The target was an HTH arsR-type domain-containing protein from Gammaproteobacteria.

Target sequence: MENDERLDAVFFALSDKRRRLLLAELAAGPRSVSELATITGMKLSATSKHIALLEAGSLLFKTRHKREVYCHLNFDVWQEVTSYIAMHAKFWSGRIDELEAHLKDTGAR

Starting minibinder sequence: MSEEERIAERLDEVAEDLPRRAEEGRTPAEIARRADEYGEDDPIIAIGAAIIAILAIILRREASQ

Modelled complex:
């Protein structure tokens, strides 16, 4: 049940190409909200709205450093997504298995 | 060819292509844009390609650390 709700949030988040771009950037490392707005070419208000939707689904989390808000990809969620896909989508399972092994070794948060 | 087979073949192409592009040093935006090209006409492919893109970028980041 909890895993099903998580996956619903992931698929909802991925239904918009702007959120897909935000997640791809965060996969490469933490970014401030202003950096994400610049990268995506969106207004800051629109960027913040998309980030809030991603945060509500626990796909990212925020930290605050001075006056800047930094967004971080939530690797625990993506580990869950990877495991689910590896179980059900055989055609890419080899690459997904490699990532799962890597994430389990690091225990990243 | 059935629709399921077409989707599976398309996602196989994505799974070969996007990790290679990540290993070649393409930017996250370039990888995401390529994923969007695969899924331009099919939302199932768009979501699958996006997941593969994100995983490819994560794997490259982990390999460089």
């Amino acid at each position: 049940m909890e895993n099903d709700e998580r996956l619903d949030a992931v698929f909802f988040a991925l239904s918009d190409k702007r959120r897909r771009l935000l997640l791809a950037e965060l996969a490469a490392g933490p970014r401030s909200v202003s950096e994400l707005a610049t990268i995506t070419g969106m207004k800051l208000s629109a960027t913040s709205k998309h980030i809030a939707l991603l945060e509500a689904g626990s796909l990212l989390f925020k930290t605050r450093h001075k006056r800047e808000v930094y967004c971080h990809l939530n690797f625990d969620v993506w580990q869950e997504v990877t495991s689910y896909i590896a179980m059900h989508a055989k055609f890419w399972s080899g690459r997904i298995d490699e990532l799962e092994a890597h994430l389990k070794d690091t225990g990243a948060r | 060819m059935s629709e399921e087979e077409r989707i599976a073949e398309r996602l196989d192409e994505v799974a070969e292509d996007l990790p290679r592009r990540a290993e070649e040093g393409r930017t996250p935006a370039e990888i995401a844009r390529r994923a969007d090209e695969y899924g331009e006409d099919d939302p199932i492919i768009a979501i699958g390609a996006a997941i593969i893109a994100i995983l490819a970028i994560i794997l490259r980041r982990e390999a460089s650390q």

Every structure and effect described here came from computational prediction, and none was measured.

The first trial made the binder edits E16M and I52S. Glu16 had no steady contact, while Ile52 lay against the target's Trp92. This form was predicted to grip the target far less tightly than the starting design. Neither new residue kept a steady contact. Lost nonpolar packing at position 52 was a plausible cause, though the edits were not separated.

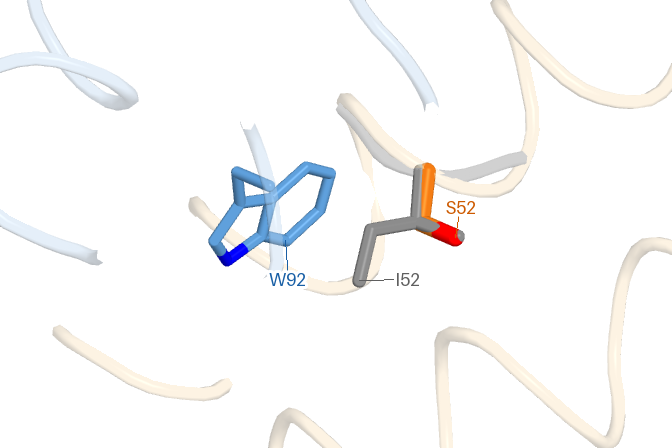
I52S beside the target's Trp92, with the old side chain in gray, the new one in orange and target residues in blue. Dashes in these pictures mark polar contacts in a single prediction; the text follows the consensus of the predictions, so the two can differ.

The next trial combined L11I and I57E. Leu11 had touched the target's Phe91 and Trp92, and Ile57 its Ala24, Ala27 and Ala28. The pair was predicted to be strongly destabilizing for binding. The variant could not be placed reliably on the target. A carboxylate probably suited the alanine patch poorly, but Ile11 may also have contributed.

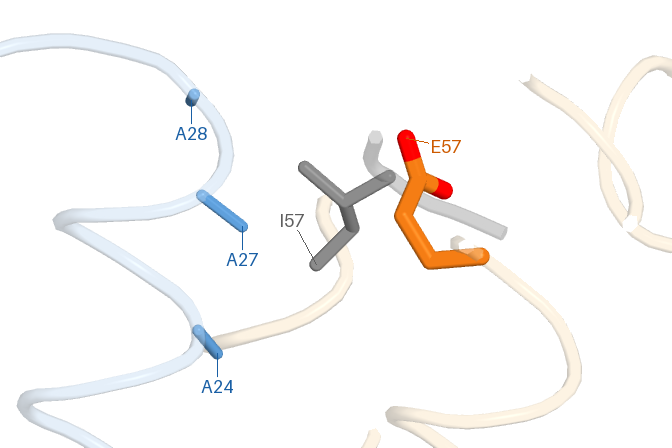
I57E, overlaid on the earlier design's pose, with the target's Ala24, Ala27 and Ala28.

P28G replaced a proline in the binder's second helix that rested on the target's Ala24 and Glu25. The prediction was a regression from the starting design. Gly28 made a backbone hydrogen bond to Glu25, which apparently did not repay the loss of the ring's packing and rigidity.

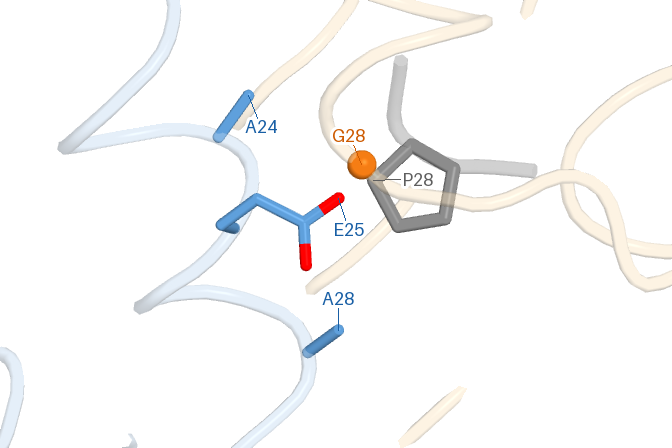
P28G with the target's Ala24, Glu25 and Ala28.

R61I changed an arginine that hydrogen-bonded to the backbone of the target's Ala27 and leaned on Ala28. The modelled interface was plausibly less stable. Ile61 retained Ala28, and the binder's Leu55 gained the target's Thr82, but the hydrogen bond disappeared. A shorter, branched side chain may have offered too little in exchange.

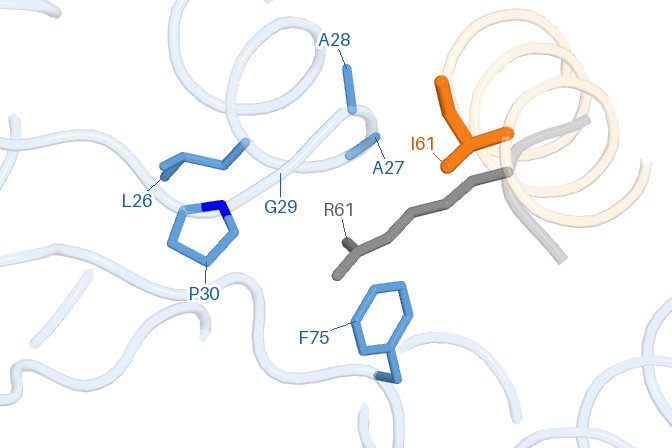
R61I near the target's Ala27, Ala28, Gly29 and Pro30.

D36Y and L55F were tried together. Asp36 had formed a salt bridge with the target's Arg20, and Leu55 had touched its Leu99. This binder was a much weaker predicted hit, with no dependable binding arrangement. Either the missing charge or crowding by the new rings could have been responsible.

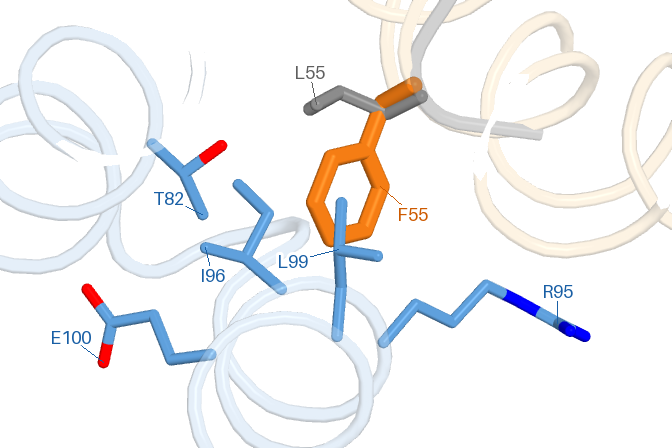
L55F, overlaid on the earlier design's pose, near the target's Thr82, Ile96 and Leu99.

D36M altered only the aspartate paired with the target's Arg20. The complex was predicted to be far less stable, and its geometry was uncertain. Methionine cannot form a salt bridge, so this single edit suggested that the charge pair helped anchor the binder.

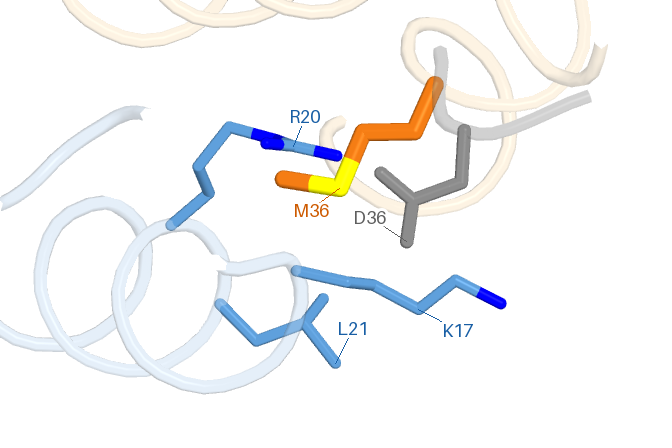
D36M with the target's Lys17, Arg20 and Leu21.

Another trial paired L55M with R61W, replacing the leucine against the target's Leu99 and the arginine at its Ala27 and Ala28. This form was predicted to grip more tightly, and it became the best design so far. Met55 reached the target's Thr82, Trp92 and Arg95 as well as Leu99, while Trp61 touched Ala28 without the hydrogen bond. Flexible methionine may have filled its site better, although neither edit was tested alone.

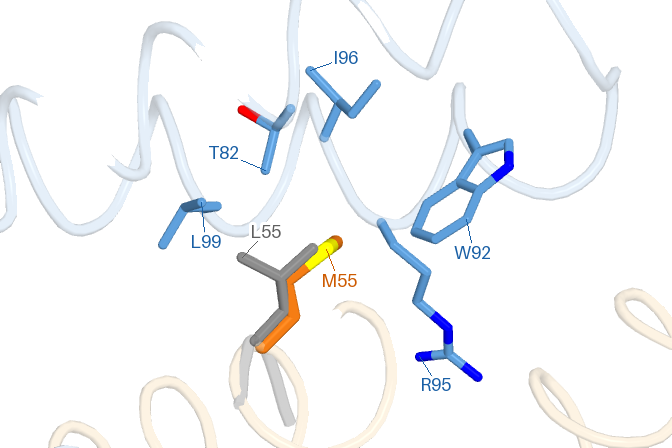
L55M among the target's Thr82, Trp92, Arg95 and Leu99.

On that background came L11I and L59F. Leu11 now only grazed the target's Trp92, and Leu59 lay against its Glu98 and Leu99. The computed verdict was strong destabilization, with no reliable placement of the binder. Isoleucine's branching near the backbone or phenylalanine's bulk might have disturbed the fit.

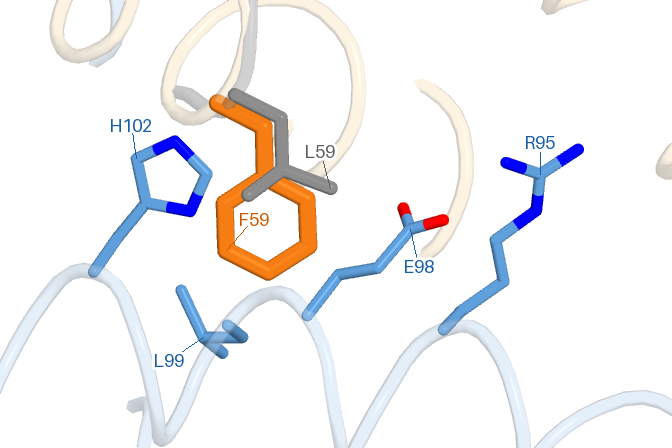
L59F, overlaid on the earlier design's pose, with the target's Glu98, Leu99 and His102.

D12E and D36E lengthened two acidic side chains. Asp12 had brushed the target's Phe91, and Asp36 held the salt bridge to its Arg20. The prediction was a step back from the best design so far. Glu12 rested on Phe91 and Glu36 kept the bridge, so the contacts did not explain the decline.

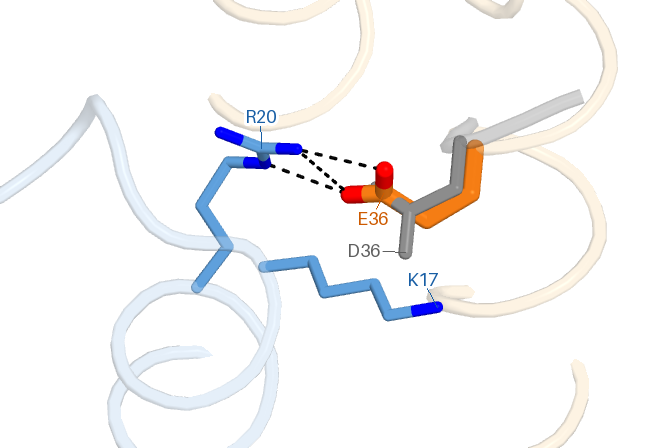
D36E with the target's Lys17 and Arg20.

I51V was combined with L59E. Ile51 had nestled among the target's Leu14, Trp78, Val81 and Ile85, and Leu59 against its Glu98 and Leu99. The modelled interface was plausibly far less stable, and the binder's position was unresolved. Valine may have underfilled the hydrophobic site, or Glu59 may have been repelled by the target's Glu98.

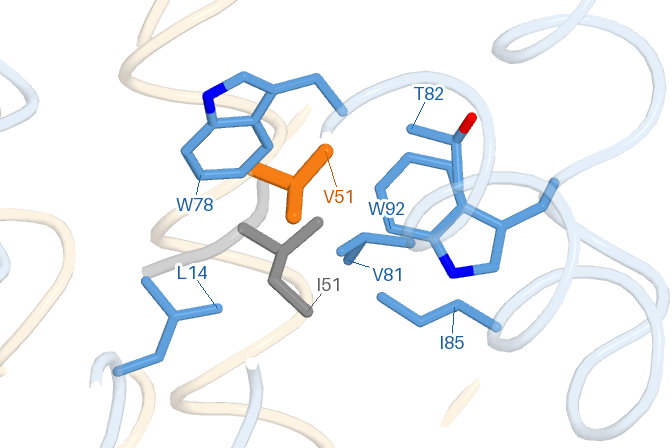
I51V among the target's Leu14, Trp78, Val81 and Ile85.

I44K changed a residue in the binder's third helix that had no steady contact with the target. The variant was a far weaker predicted hit than the best design so far. It gave no trustworthy arrangement, and the contacts offered no explanation.

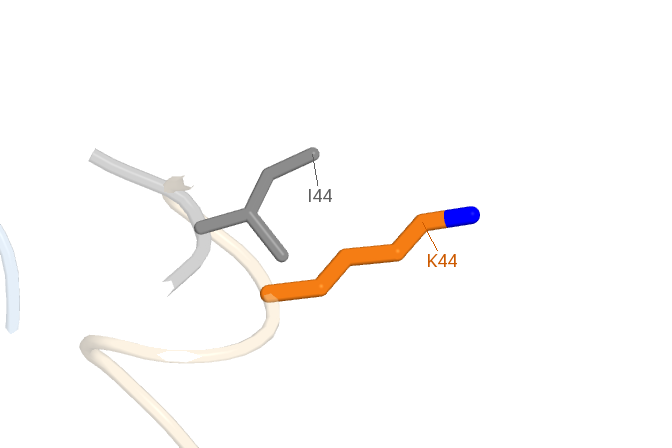
I44K, with no target residue close enough to be drawn.

A32M enlarged an alanine that touched the target's Leu21. The complex was predicted to be more stable, and the edit was carried forward. Met32 lay against the target's Arg20 and Ala24 instead, while the binder's Met55 lost the target's Arg95. The longer side chain probably covered more nonpolar surface, including the stem of Arg20.

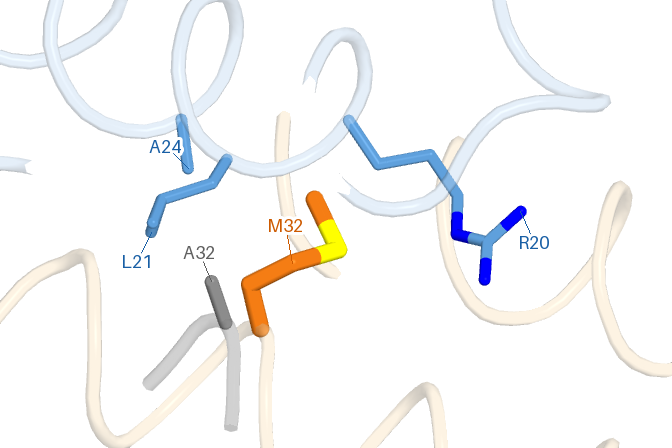
A32M with the target's Arg20, Leu21 and Ala24.

I51F and I54Y introduced two aromatic rings. Ile51 had contacted the target's Leu14, Val81 and Ile85, and Ile54 its Leu23 and Trp78. This form was predicted to hold the target far less tightly, and it could not be positioned with confidence. One or both rings were probably too large for sites that accommodated isoleucine.

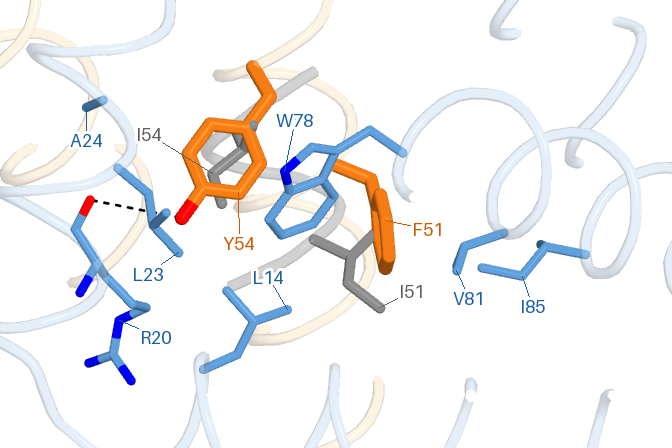
I51F and I54Y near the target's Leu14, Leu23, Trp78, Val81 and Ile85.

D36Y was then paired with E62L. Asp36 still bridged to the target's Arg20, whereas Glu62 only skimmed its His102. The edits were predicted to destabilize binding severely, leaving no reliable arrangement. This agreed with the earlier losses of charge at position 36, though the share due to Leu62 was unknown.

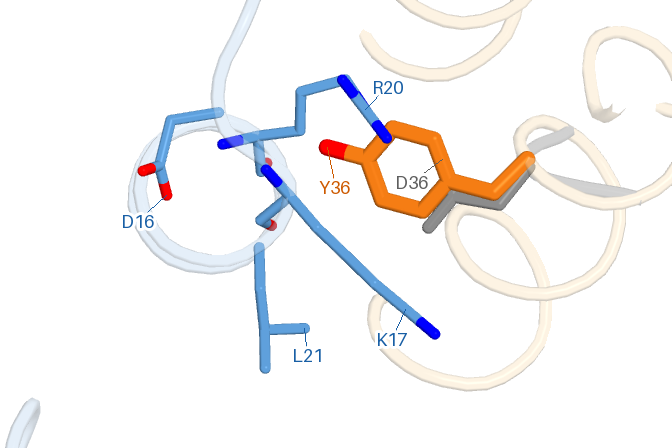
D36Y, overlaid on the earlier design's pose, near the target's Lys17, Arg20 and Leu21.

The following trial made E4S and W61V. Glu4 had no steady contact, and Trp61 rested on the target's Ala28. The result was a predicted regression from the best design so far. Ser4 made no steady contact either, and Val61 still touched Ala28. As with Ile61, a small branched residue may have covered too little surface, but Ser4 could not be ruled out.

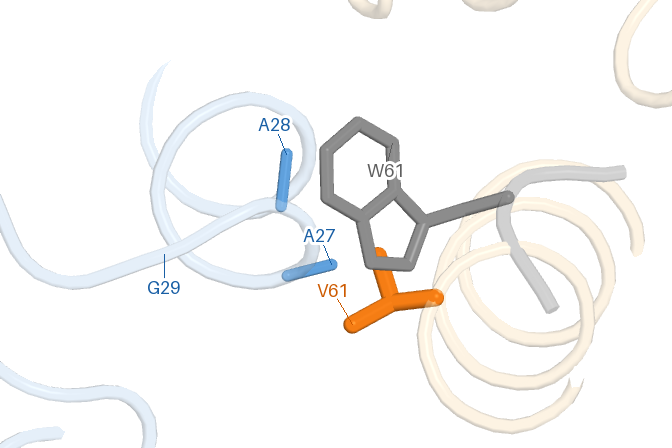
W61V with the target's Ala27, Ala28 and Gly29.

G48L and L59Q came next. Gly48 had no steady contact, and Leu59 by then only brushed the target's Arg95 and Glu98. The modelled interface was plausibly more stable, and both edits were kept. Leu48 lightly touched the target's Phe11, Ile85 and Trp92, and Gln59 met its His102. Elsewhere, the binder's Asp12 gained a hydrogen bond to the target's Ser93, while Ala15 and Pro19 reached the target's Ile96 and Leu99, respectively. The edits may together have reseated the binder's first helix.

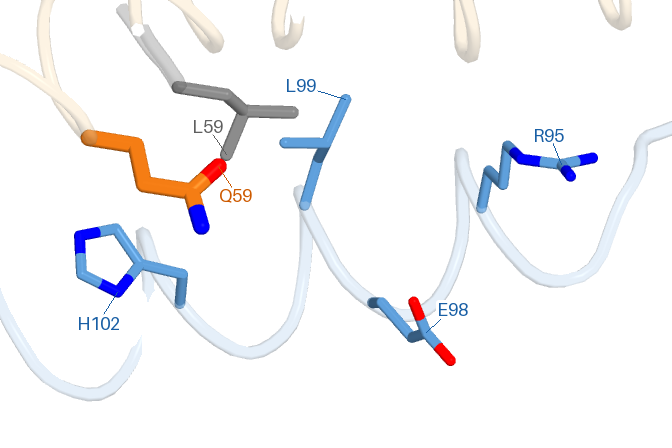
L59Q with the target's Arg95, Glu98, Leu99 and His102.

M32F was tried with I52T. Met32 had lain on the target's Arg20 and Ala24, and Ile52 on its Ile96. This binder was a much weaker predicted hit, with no well-defined placement. A rigid ring may have fitted worse than methionine, or threonine, like serine earlier, may have been too small and polar at position 52.

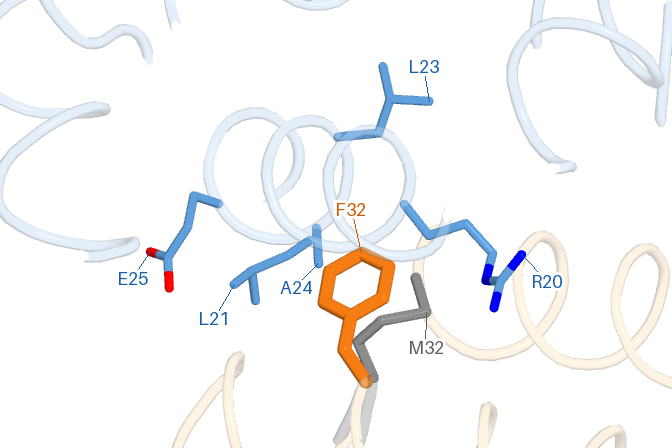
M32F, overlaid on the earlier design's pose, near the target's Arg20, Leu21 and Ala24.

I44K was combined with I58R. Ile44 had no steady contact, while Ile58 touched the target's Ala27, Leu73, Phe75 and Leu103. The complex was predicted to be about equally stable, and the edits were not kept. Lys44 made no steady contact, and Arg58 retained only Ala27 and Phe75, perhaps through its nonpolar stem. The binder's Trp61 gained the target's Gly29 and Pro30, possibly offsetting contacts lost by the binder's Ala8, Ala15 and Pro19. Why Lys44 was tolerated here, unlike before, remained unclear.

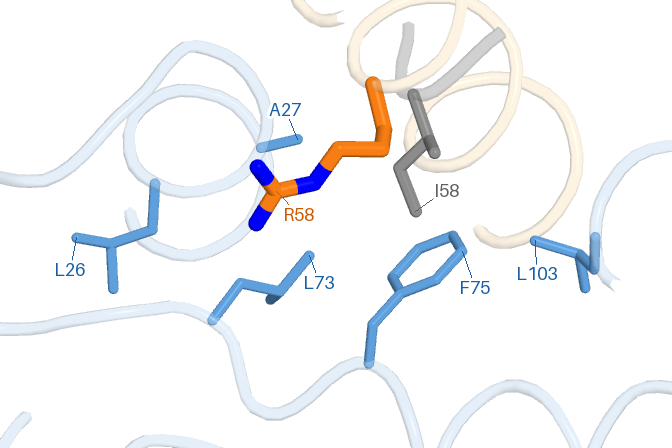
I58R with the target's Ala27, Leu73, Phe75 and Leu103.

The best design overall carried A32M, G48L, L55M, L59Q and R61W. It was predicted to bind far better than the start, with a confidently modelled interface.

Final sequence: MSEEERIAERLDEVAEDLPRRAEEGRTPAEIMRRADEYGEDDPIIAILAAIIAIMAIIQRWEASQ

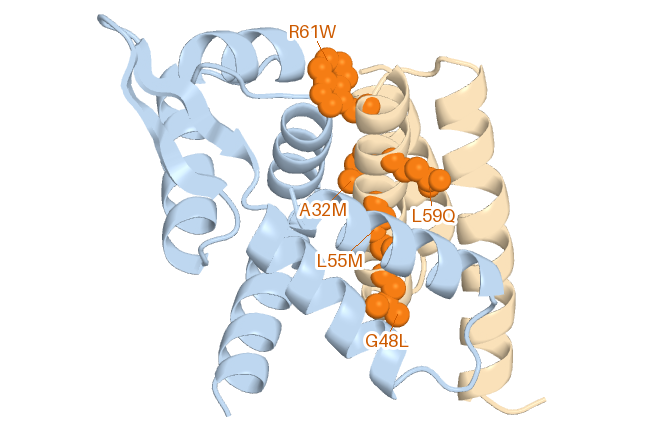
The final complex, with the target in pale blue, the binder in pale orange and side chains that differ from the start as orange spheres.

The predictions favored a largely aliphatic face on the binder's third helix. Ile47, Ile51 and Ile54 covered the target's Phe11, Leu14, Leu23 and Trp78, while Ile57 and Ile58 lay around its Ala27. Ile52 met the target's Ile96, and flexible Met55 reached its Thr82, Leu99, Glu100 and Leu103. In the second helix, single edits supported proline at 28, methionine at 32 and aspartate at 36, opposite the target's Arg20. Leucine at 48, neutral polar glutamine at 59 and a large residue at 61 were also favored, though as parts of paired edits. The first helix added packing around the target's Phe91 and Trp92, a hydrogen bond from Asp12 to the target's Ser93, and a salt bridge from Glu16 to its Arg95.

The predictions most clearly disfavored removing the charge at 36, and also went against glycine at 28 and isoleucine in place of arginine at 61. With less certainty, because the edits came in pairs, they argued against aromatic rings at 32, 51, 54, 55 and 59, smaller residues at 51 and 52, isoleucine at 11, and acidic side chains at 57 and 59.